# Designing an antibody Fv against a DUF2314 protein

The target is a DUF2314 domain-containing protein from Hyphomicrobiales.

Target sequence, possibly one domain of the protein: MSLRHAGAVLALGLCLTGTPAQADNIVKAPQNDRELAVAAGKAQASLSEFLKTAIPPAPGTGGHAVKVPLRQGGVTEWVWINGLTLKGADTVAGSLGNTPAIVKGFTPGQTIEVKRSEIVDWIYEKNGRMAGGYSVCVLIGRQKGAAGIAELKAAGFACD

Starting Fv, numbered sequentially along each chain: VH: EVQLVESGGGLVQPGGSLRLSCAASGFGIFYFPIHWVRQSPGKGLEWVARIEGYEDDTRYADSVKGRFTISADTSKNTAYLQMNSLRAEDTAIYYCSRSYLNPGEPLDYWGQGTLVTVSS VL: DIQMTQSPILLSASVGDRVTITCRASQDIYNFLAWYQQRTNGSPRLLIYSASRLHSGVPSRFSGSRSGTDFTLTISSLQPEDIADYYCQQIFDSTWTFGAGTKVEIK

Predicted starting complex, target first:
Amino acid sequence: MSLRHAGAVLALGLCLTGTPAQADNIVKAPQNDRELAVAAGKAQASLSEFLKTAIPPAPGTGGHAVKVPLRQGGVTEWVWINGLTLKGADTVAGSLGNTPAIVKGFTPGQTIEVKRSEIVDWIYEKNGRMAGGYSVCVLIGRQKGAAGIAELKAAGFACD
Amino acid sequence: EVQLVESGGGLVQPGGSLRLSCAASGFGIFYFPIHWVRQSPGKGLEWVARIEGYEDDTRYADSVKGRFTISADTSKNTAYLQMNSLRAEDTAIYYCSRSYLNPGEPLDYWGQGTLVTVSS
Amino acid sequence: DIQMTQSPILLSASVGDRVTITCRASQDIYNFLAWYQQRTNGSPRLLIYSASRLHSGVPSRFSGSRSGTDFTLTISSLQPEDIADYYCQQIFDSTWTFGAGTKVEIK
Repeated sequence: MSLRHAGAVLALGLCLTGTPAQADNIVKAPQNDRELAVAAGKAQASLSEFLKTAIPPAPGTGGHAVKVPLRQGGVTEWVWINGLTLKGADTVAGSLGNTPAIVKGFTPGQTIEVKRSEIVDWIYEKNGRMAGGYSVCVLIGRQKGAAGIAELKAAGFACD
Repeated sequence: EVQLVESGGGLVQPGGSLRLSCAASGFGIFYFPIHWVRQSPGKGLEWVARIEGYEDDTRYADSVKGRFTISADTSKNTAYLQMNSLRAEDTAIYYCSRSYLNPGEPLDYWGQGTLVTVSS
Repeated sequence: DIQMTQSPILLSASVGDRVTITCRASQDIYNFLAWYQQRTNGSPRLLIYSASRLHSGVPSRFSGSRSGTDFTLTISSLQPEDIADYYCQQIFDSTWTFGAGTKVEIK
């Protein structure tokens, strides 16, 4: 495990935002970080449309996931979950893809339930092009600069 | 449309080297990991290696560690498998395939395969 | 290493039969299992992922299920075009282990 790539998107955010991984995970990532807060706003604005595409998966689409908080002892880690289902009007459930890097007590495959209001990003692929992933644009921009953003745009991300 | 096309297979003597190419189209290999999977009559499907440009991460099966190197050129949208110190048991059809970056995602597109024969 | 024990190795059935293929994982892999089809001279093709989710474009006669570490691929009514080899794969850890395969043929 080179540098904790488990929970990949959140691990990238930790690498970009500095050394104290736990401080970066506590309510800070979308709420205290202006660029991530803007990304979360974009994701929230389009979440209902995404969920219609993801549950059940629309033909020709794949890779549907949402980015959600896992909390332990005052620490928050933002992770992707997939295999999405609806549980009532305001709750989304999905499966945790791997062991979180920071928080403990969560296992791969575990079902995670989250309120829609707590989802900070969504992502999927259609015909080779990615949609959503607004936080990915922020984190890769910090890590890899303009070259990374160019690669994401080539893959379909709307990084602006 | 998503496509993967392997090339570079052939006949090689034990101890020799060969480089396979996997040309991708319809998607970018920066965000979509590329895998090599091989298939032989006696062993079926065997995962070999994975590369993703997003985190600059590579992974190898124990059977090929130290002998094979996976790499990618995102400007050509092509992945490579450099195979050194080849052995008879490396004889197989080599497929490239892709997955989504998130863990736990399957191999959703596969190429046609390229045959590697290691024979004295 | 996670081993995937697939059975049967060979399955003979008639058109219209319900057929089942099983894989057993050597440890808990949760729902991180995929099924692939490979026709003669063809490449593998994804059928099922997350143990039970049907991949886009796959006929609805295919289904997958999980009970603990036991996984099942079912073809509800075998068709001639379903003659192929079938493989399971664990996608839980970084060894990505396949089962040994099941050849399905018509009697």

Every structure and binding outcome described here comes from computational prediction rather than measurement.

## The heavy-chain loops and their light-chain neighbours

Trial 1 combines heavy Y54D in CDR-H2 with light F92Y in CDR-L3, and is predicted to bind worse than the starting design. Originally, heavy Y54 rests against target I140 and light F92 against target P108. The variant cannot be placed reliably, so its contacts are unknown. Aspartate is a poor partner for isoleucine, but either mutation could be responsible. The starting design remains the incumbent.

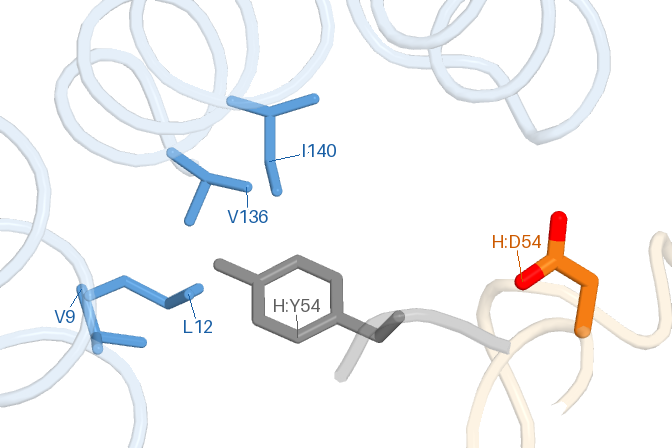
Heavy Y54D, overlaid on the earlier pose near target V136 and I140, with the old side chain gray, the new one orange and target residues blue. Throughout, dashed lines are the polar contacts of just the one model drawn; the text goes by what most predictions agree on, which may be fewer bonds.

Trial 2, heavy Y100W in CDR-H3 with light F32M in CDR-L1, leaves predicted binding about the same and is not kept. Heavy Y100 lies against target G62, G63 and E125 and hydrogen-bonds to the glutamate; tryptophan keeps only the glycine contacts. Methionine preserves the contacts of light F32 with target G97, P108 and G109. The Fv shifts, and light Y30 reaches target T107, so gains may offset losses.

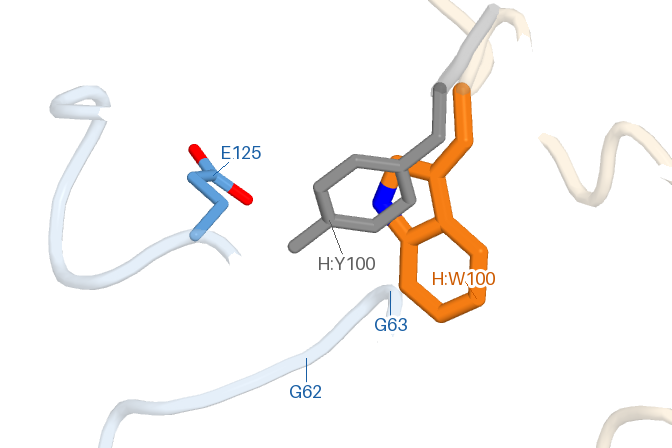
Heavy Y100W beside target G62, G63 and E125.

In trial 3, heavy F30R in CDR-H1, heavy E55N in CDR-H2 and light F92M are together predicted to destabilize the complex. In the incumbent, heavy F30 nestles against target K144, E151 and L152, heavy E55 grazes target Q143, and light F92 meets target P108. No dependable pose emerges for the variant. Removing aromatic packing from both chains is a plausible cost.

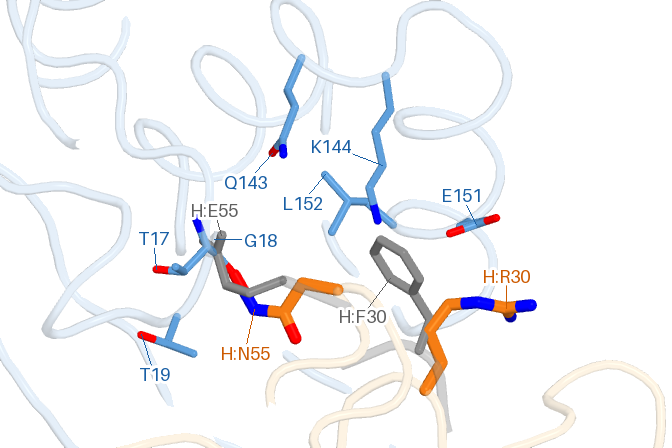
Heavy E55N and F30R with target Q143, K144, E151 and L152.

Trial 4 makes heavy Y100N alone, which is predicted to bind worse. The modelled Fv no longer settles convincingly on the target. Glycines leave their backbone exposed to flat side chains, and a small amide probably cannot cover target G62 and G63 as tyrosine does.

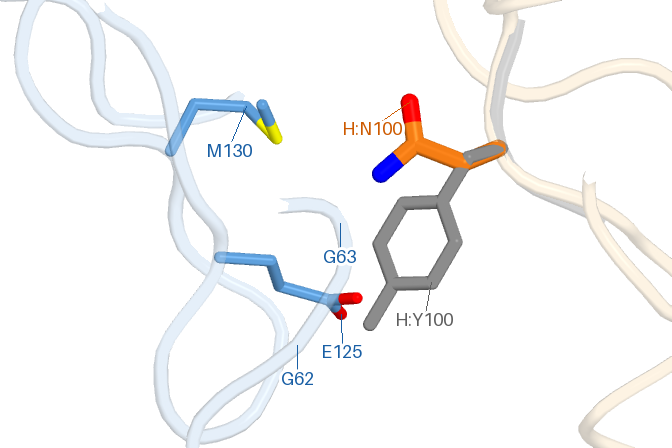
Heavy Y100N near target G62, G63, E125 and M130.

With heavy Y100F, trial 5 is predicted to bind about as well as the incumbent, which stays. Phenylalanine still covers target G62, G63 and E125 but cannot make the hydrogen bond. Read alongside the tryptophan and asparagine variants, this suggests that the ring matters more than the hydroxyl.

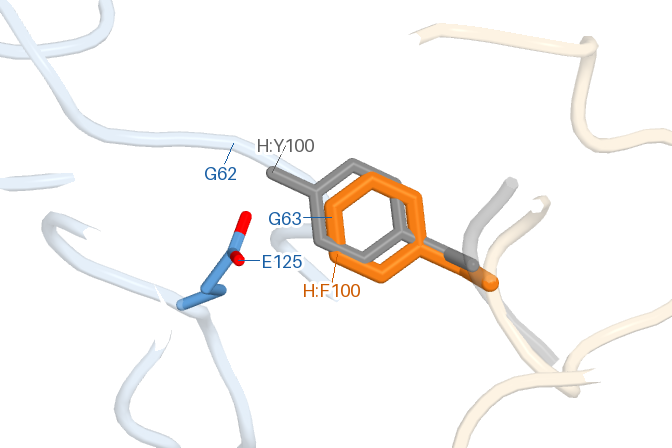
Heavy Y100F beside target G62, G63 and E125.

Trial 6 introduces light F32L, which is predicted to stabilize the complex greatly. Phenylalanine spans target G97, P108 and G109, whereas leucine rests on P108 alone. Elsewhere, heavy N102 gains contact with target W80, and light Y30 with target T107. The compact, branched side chain may let neighbouring loops seat better while retaining a nonpolar contact with the proline. This variant becomes the incumbent.

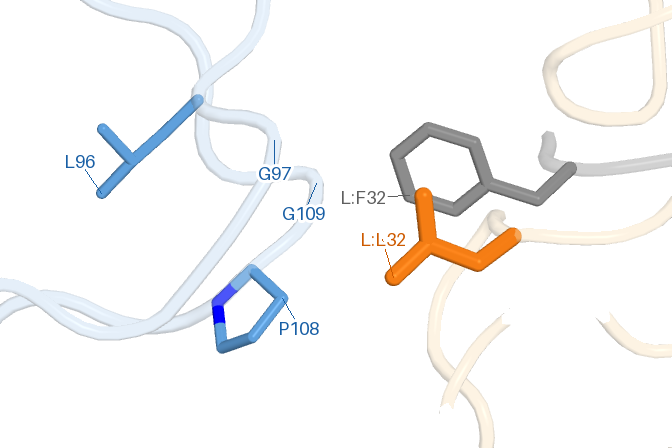
Light F32L among target L96, G97, P108 and G109.

## CDR-H1, CDR-H3 and the surrounding loops

Trial 7 brings together heavy F27I in CDR-H1, heavy S99T in CDR-H3 and light D93E in CDR-L3, and is predicted to bind worse. Heavy position 27 touches target G128 with either side chain, and the other two positions make no lasting contact before or after. As the Fv moves, the heavy P103 backbone gains a hydrogen bond to target N82, but bonds from heavy E55 to target Q143 and heavy Y100 to target E125 disappear. The cost may therefore be indirect.

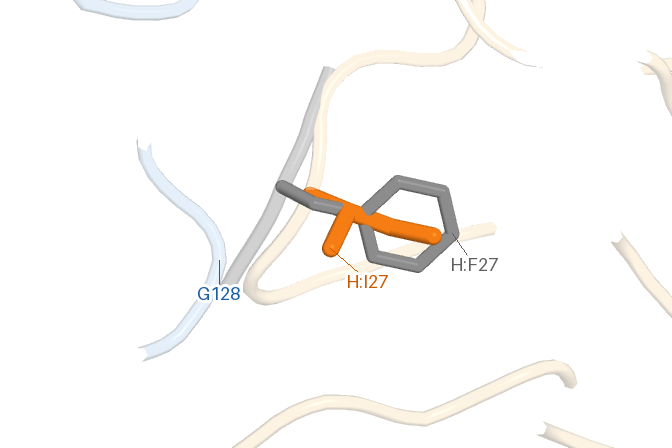
Heavy F27I next to target G128.

The CDR-H3 mutations of trial 8, heavy L101G and G104H, are predicted to destabilize the complex severely. Heavy position 101 goes from no persistent contact to brushing target T19. Heavy G104 only skims target N82 and G97, while histidine leans on target P108. The shifted pose gains some other contacts but separates heavy N102 from target W80 and heavy P103 from target G97, and breaks the bond between heavy E55 and target Q143. Because glycine permits unusual backbone angles, relocating it may reshape the loop.

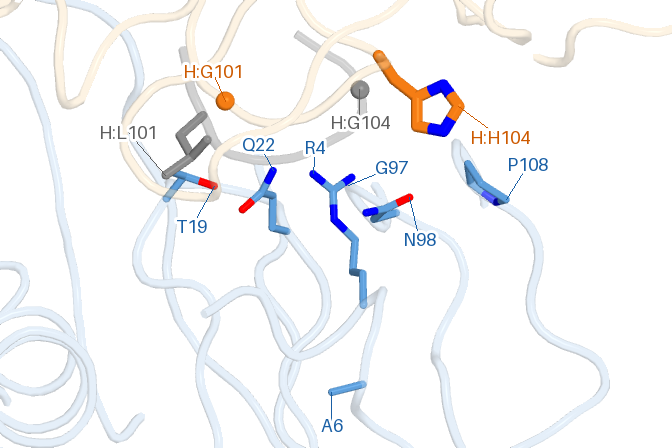
Heavy L101G and G104H with target T19, G97, N98 and P108.

Trial 9 pairs heavy F27N with light L32V and is predicted to bind far worse. The incumbent's residues contact target G128 and P108, respectively, but the variant has no trustworthy placement. Asparagine gives up a broad nonpolar face, and valine may be too short to reach the proline. The two effects cannot be separated.

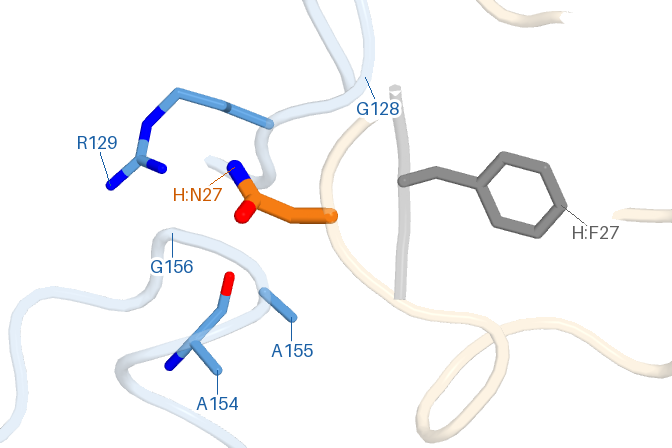
Heavy F27N near target G128, R129, A154 and A155.

In trial 10, heavy Y31V in CDR-H1, heavy E52T in CDR-H2 and light F92H are predicted to stabilize the complex, and all three are carried forward. Valine keeps the tyrosine's contacts with target M130 and F157 and adds A155, all suitably nonpolar partners. Histidine retains the packing against target P108 and adds a hydrogen bond to its backbone. Heavy position 52 has no consistent contact in either form. The pose adjusts, bringing heavy N102 against target A65, and both heavy E105 and the heavy P103 backbone against target N82. No single mutation can take the credit.

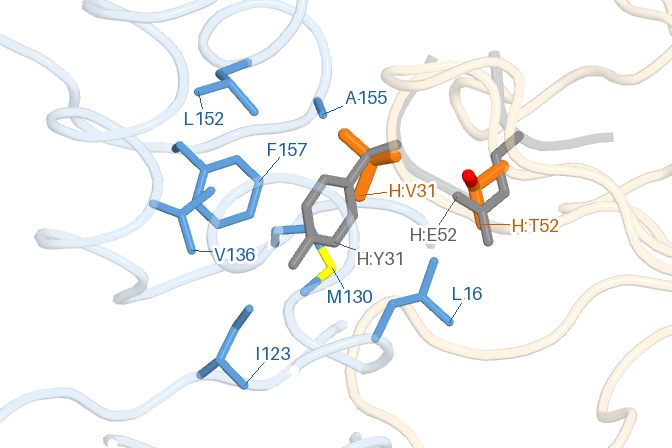
Heavy Y31V and E52T with target I123, M130, A155 and F157.

## The tip of CDR-H3

Trial 11 makes heavy P103S along with light Y30K in CDR-L1, and is predicted to bind far worse. Proline fits against target W80, G97 and N98, with its backbone bonded to target N82. Serine keeps only N98, although it hydrogen-bonds there. Light Y30 covers target T107, G109 and Q110, of which lysine retains just G109. The Fv shifts, and light N31 loses its bond to target S95. Both mutations trade a ring for a more flexible polar residue, which probably loosens the fit.

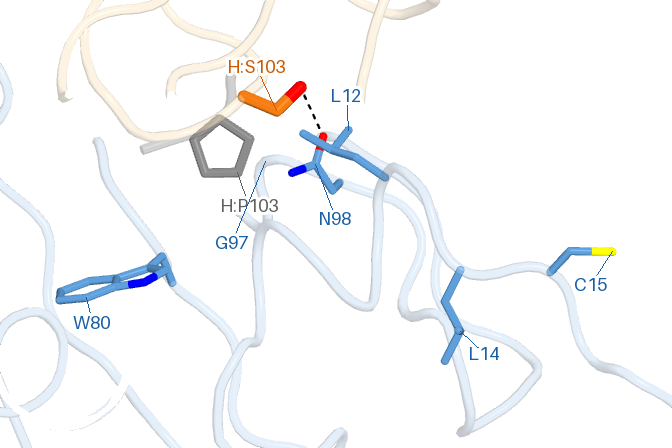
Heavy P103S near target W80, G97 and N98.

Heavy N102L, the only mutation in trial 12, is predicted to destabilize the complex. Asparagine contacts target A65 and W80, leucine only W80. Target N82 gains a backbone hydrogen bond from heavy G104 but loses its bond with heavy P103 and its packing with heavy E105. The bond between heavy Y100 and target E125 also breaks. The bulkier, nonpolar side chain seems to disturb how the whole loop sits.

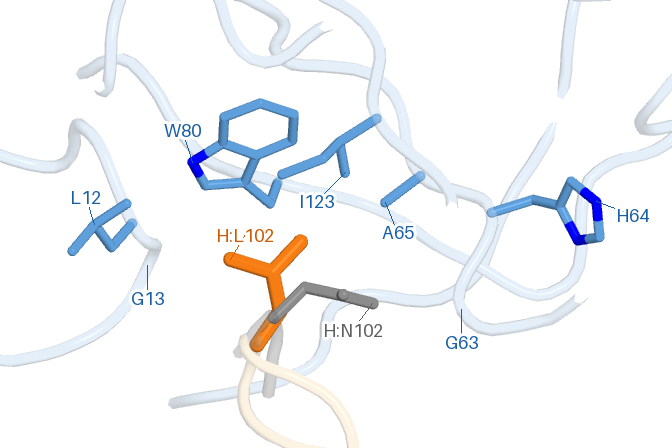
Heavy N102L with target H64, A65 and W80.

## The heavy chain along the target's helices

Trial 13 combines heavy F30I, V31I and Y100E, and is predicted to bind far worse. In the incumbent, heavy F30 meets target I140, E151 and L152, and heavy V31 meets target M130, A155 and F157. The variant's pose is too uncertain to interpret. Glutamate at heavy position 100 would remove the ring and put a negative charge beside target E125, though the isoleucines may also fit poorly.

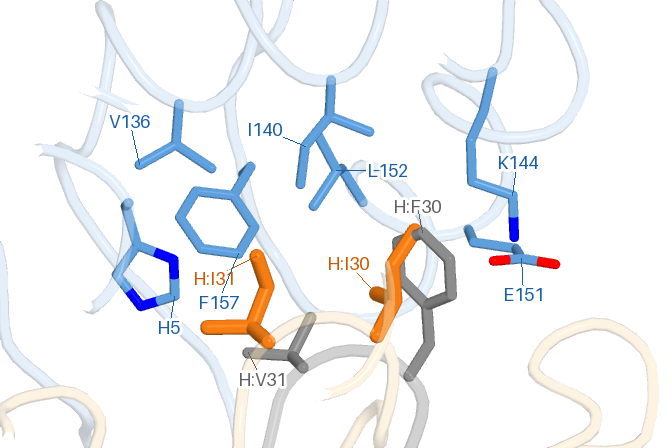
Heavy F30I and V31I with target I140, E151, L152 and F157.

For trial 14, heavy G26E in CDR-H1, heavy Y54F and light H92N are predicted to destabilize the complex greatly. Heavy position 26 stays in glancing contact with target N127 and G128. Heavy F54 keeps the contact with target I140 and adds a backbone hydrogen bond to target K144. Light N92, however, loses the histidine's hydrogen bond and most of its contact with target P108. Heavy F30 also leaves target I140, and heavy V31 leaves target M130, so packing appears to suffer on both chains.

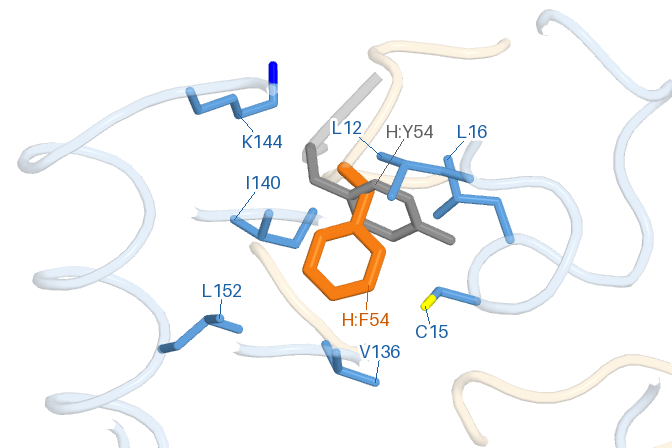
Heavy Y54F near target V136, I140, K144 and L152.

Trial 15 joins heavy G28R in CDR-H1 with heavy Y100H; it is predicted to bind better and becomes the incumbent. Where glycine has no regular partner, arginine forms a salt bridge with target E151 and lies along target A154 and A155. Histidine reproduces the tyrosine's packing and its hydrogen bond to target E125, while heavy E105 loses its packing against target N82. The salt bridge is an attractive explanation, but neither mutation is tested alone.

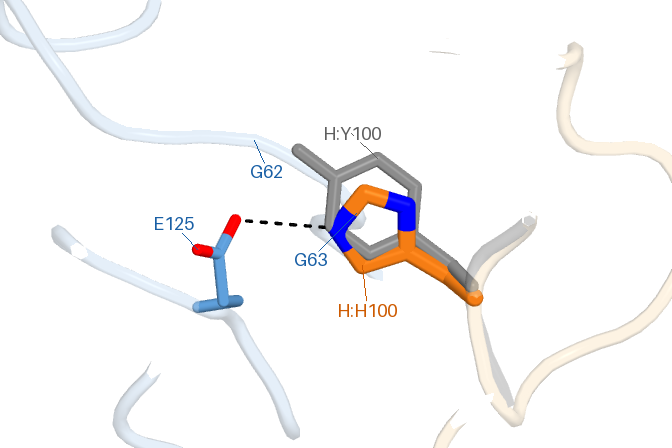
Heavy Y100H beside target G62, G63 and E125.

## The interface as a whole

The best design carries heavy G28R, Y31V, E52T and Y100H with light F32L and F92H. It is predicted to bind far better than the starting Fv, and its interface is modelled with confidence.

Final sequence: VH: EVQLVESGGGLVQPGGSLRLSCAASGFRIFVFPIHWVRQSPGKGLEWVARITGYEDDTRYADSVKGRFTISADTSKNTAYLQMNSLRAEDTAIYYCSRSHLNPGEPLDYWGQGTLVTVSS VL: DIQMTQSPILLSASVGDRVTITCRASQDIYNLLAWYQQRTNGSPRLLIYSASRLHSGVPSRFSGSRSGTDFTLTISSLQPEDIADYYCQQIHDSTWTFGAGTKVEIK

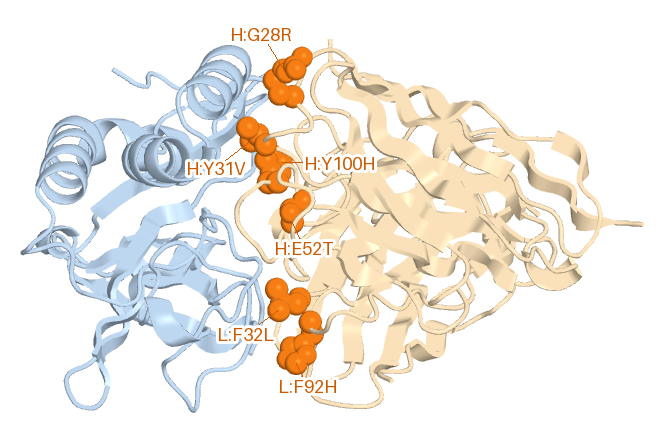
The final complex, with the target pale blue, the binder pale orange and side chains that differ from the start as orange spheres.

In CDR-H1, the predictions favor nonpolar packing: heavy F27 on target G128, heavy F30 on target I140 and L152, and heavy V31 and F32 around target M130. In CDR-H2, heavy Y54 adds a ring against target I140. The preferred design also matches charges, pairing heavy R28 with target E151, heavy D56 with target K144, and heavy R98 with target E125.

In CDR-H3, they favor a flat ring at heavy position 100 over target G62 and G63, and an intact N102, P103 and G104 tip against target W80, N82 and G97. On the light chain, they favor leucine at position 32 and histidine at 92 around target P108, with tyrosine at 30 alongside.

The evidence is cleanest for light L32, heavy N102 and the ring at heavy position 100, each tested through single mutations. The combined trials argue more tentatively against replacing contacting rings with charged or small polar residues, shortening light L32, moving the CDR-H3 glycine, or adding negative charge beside target E125.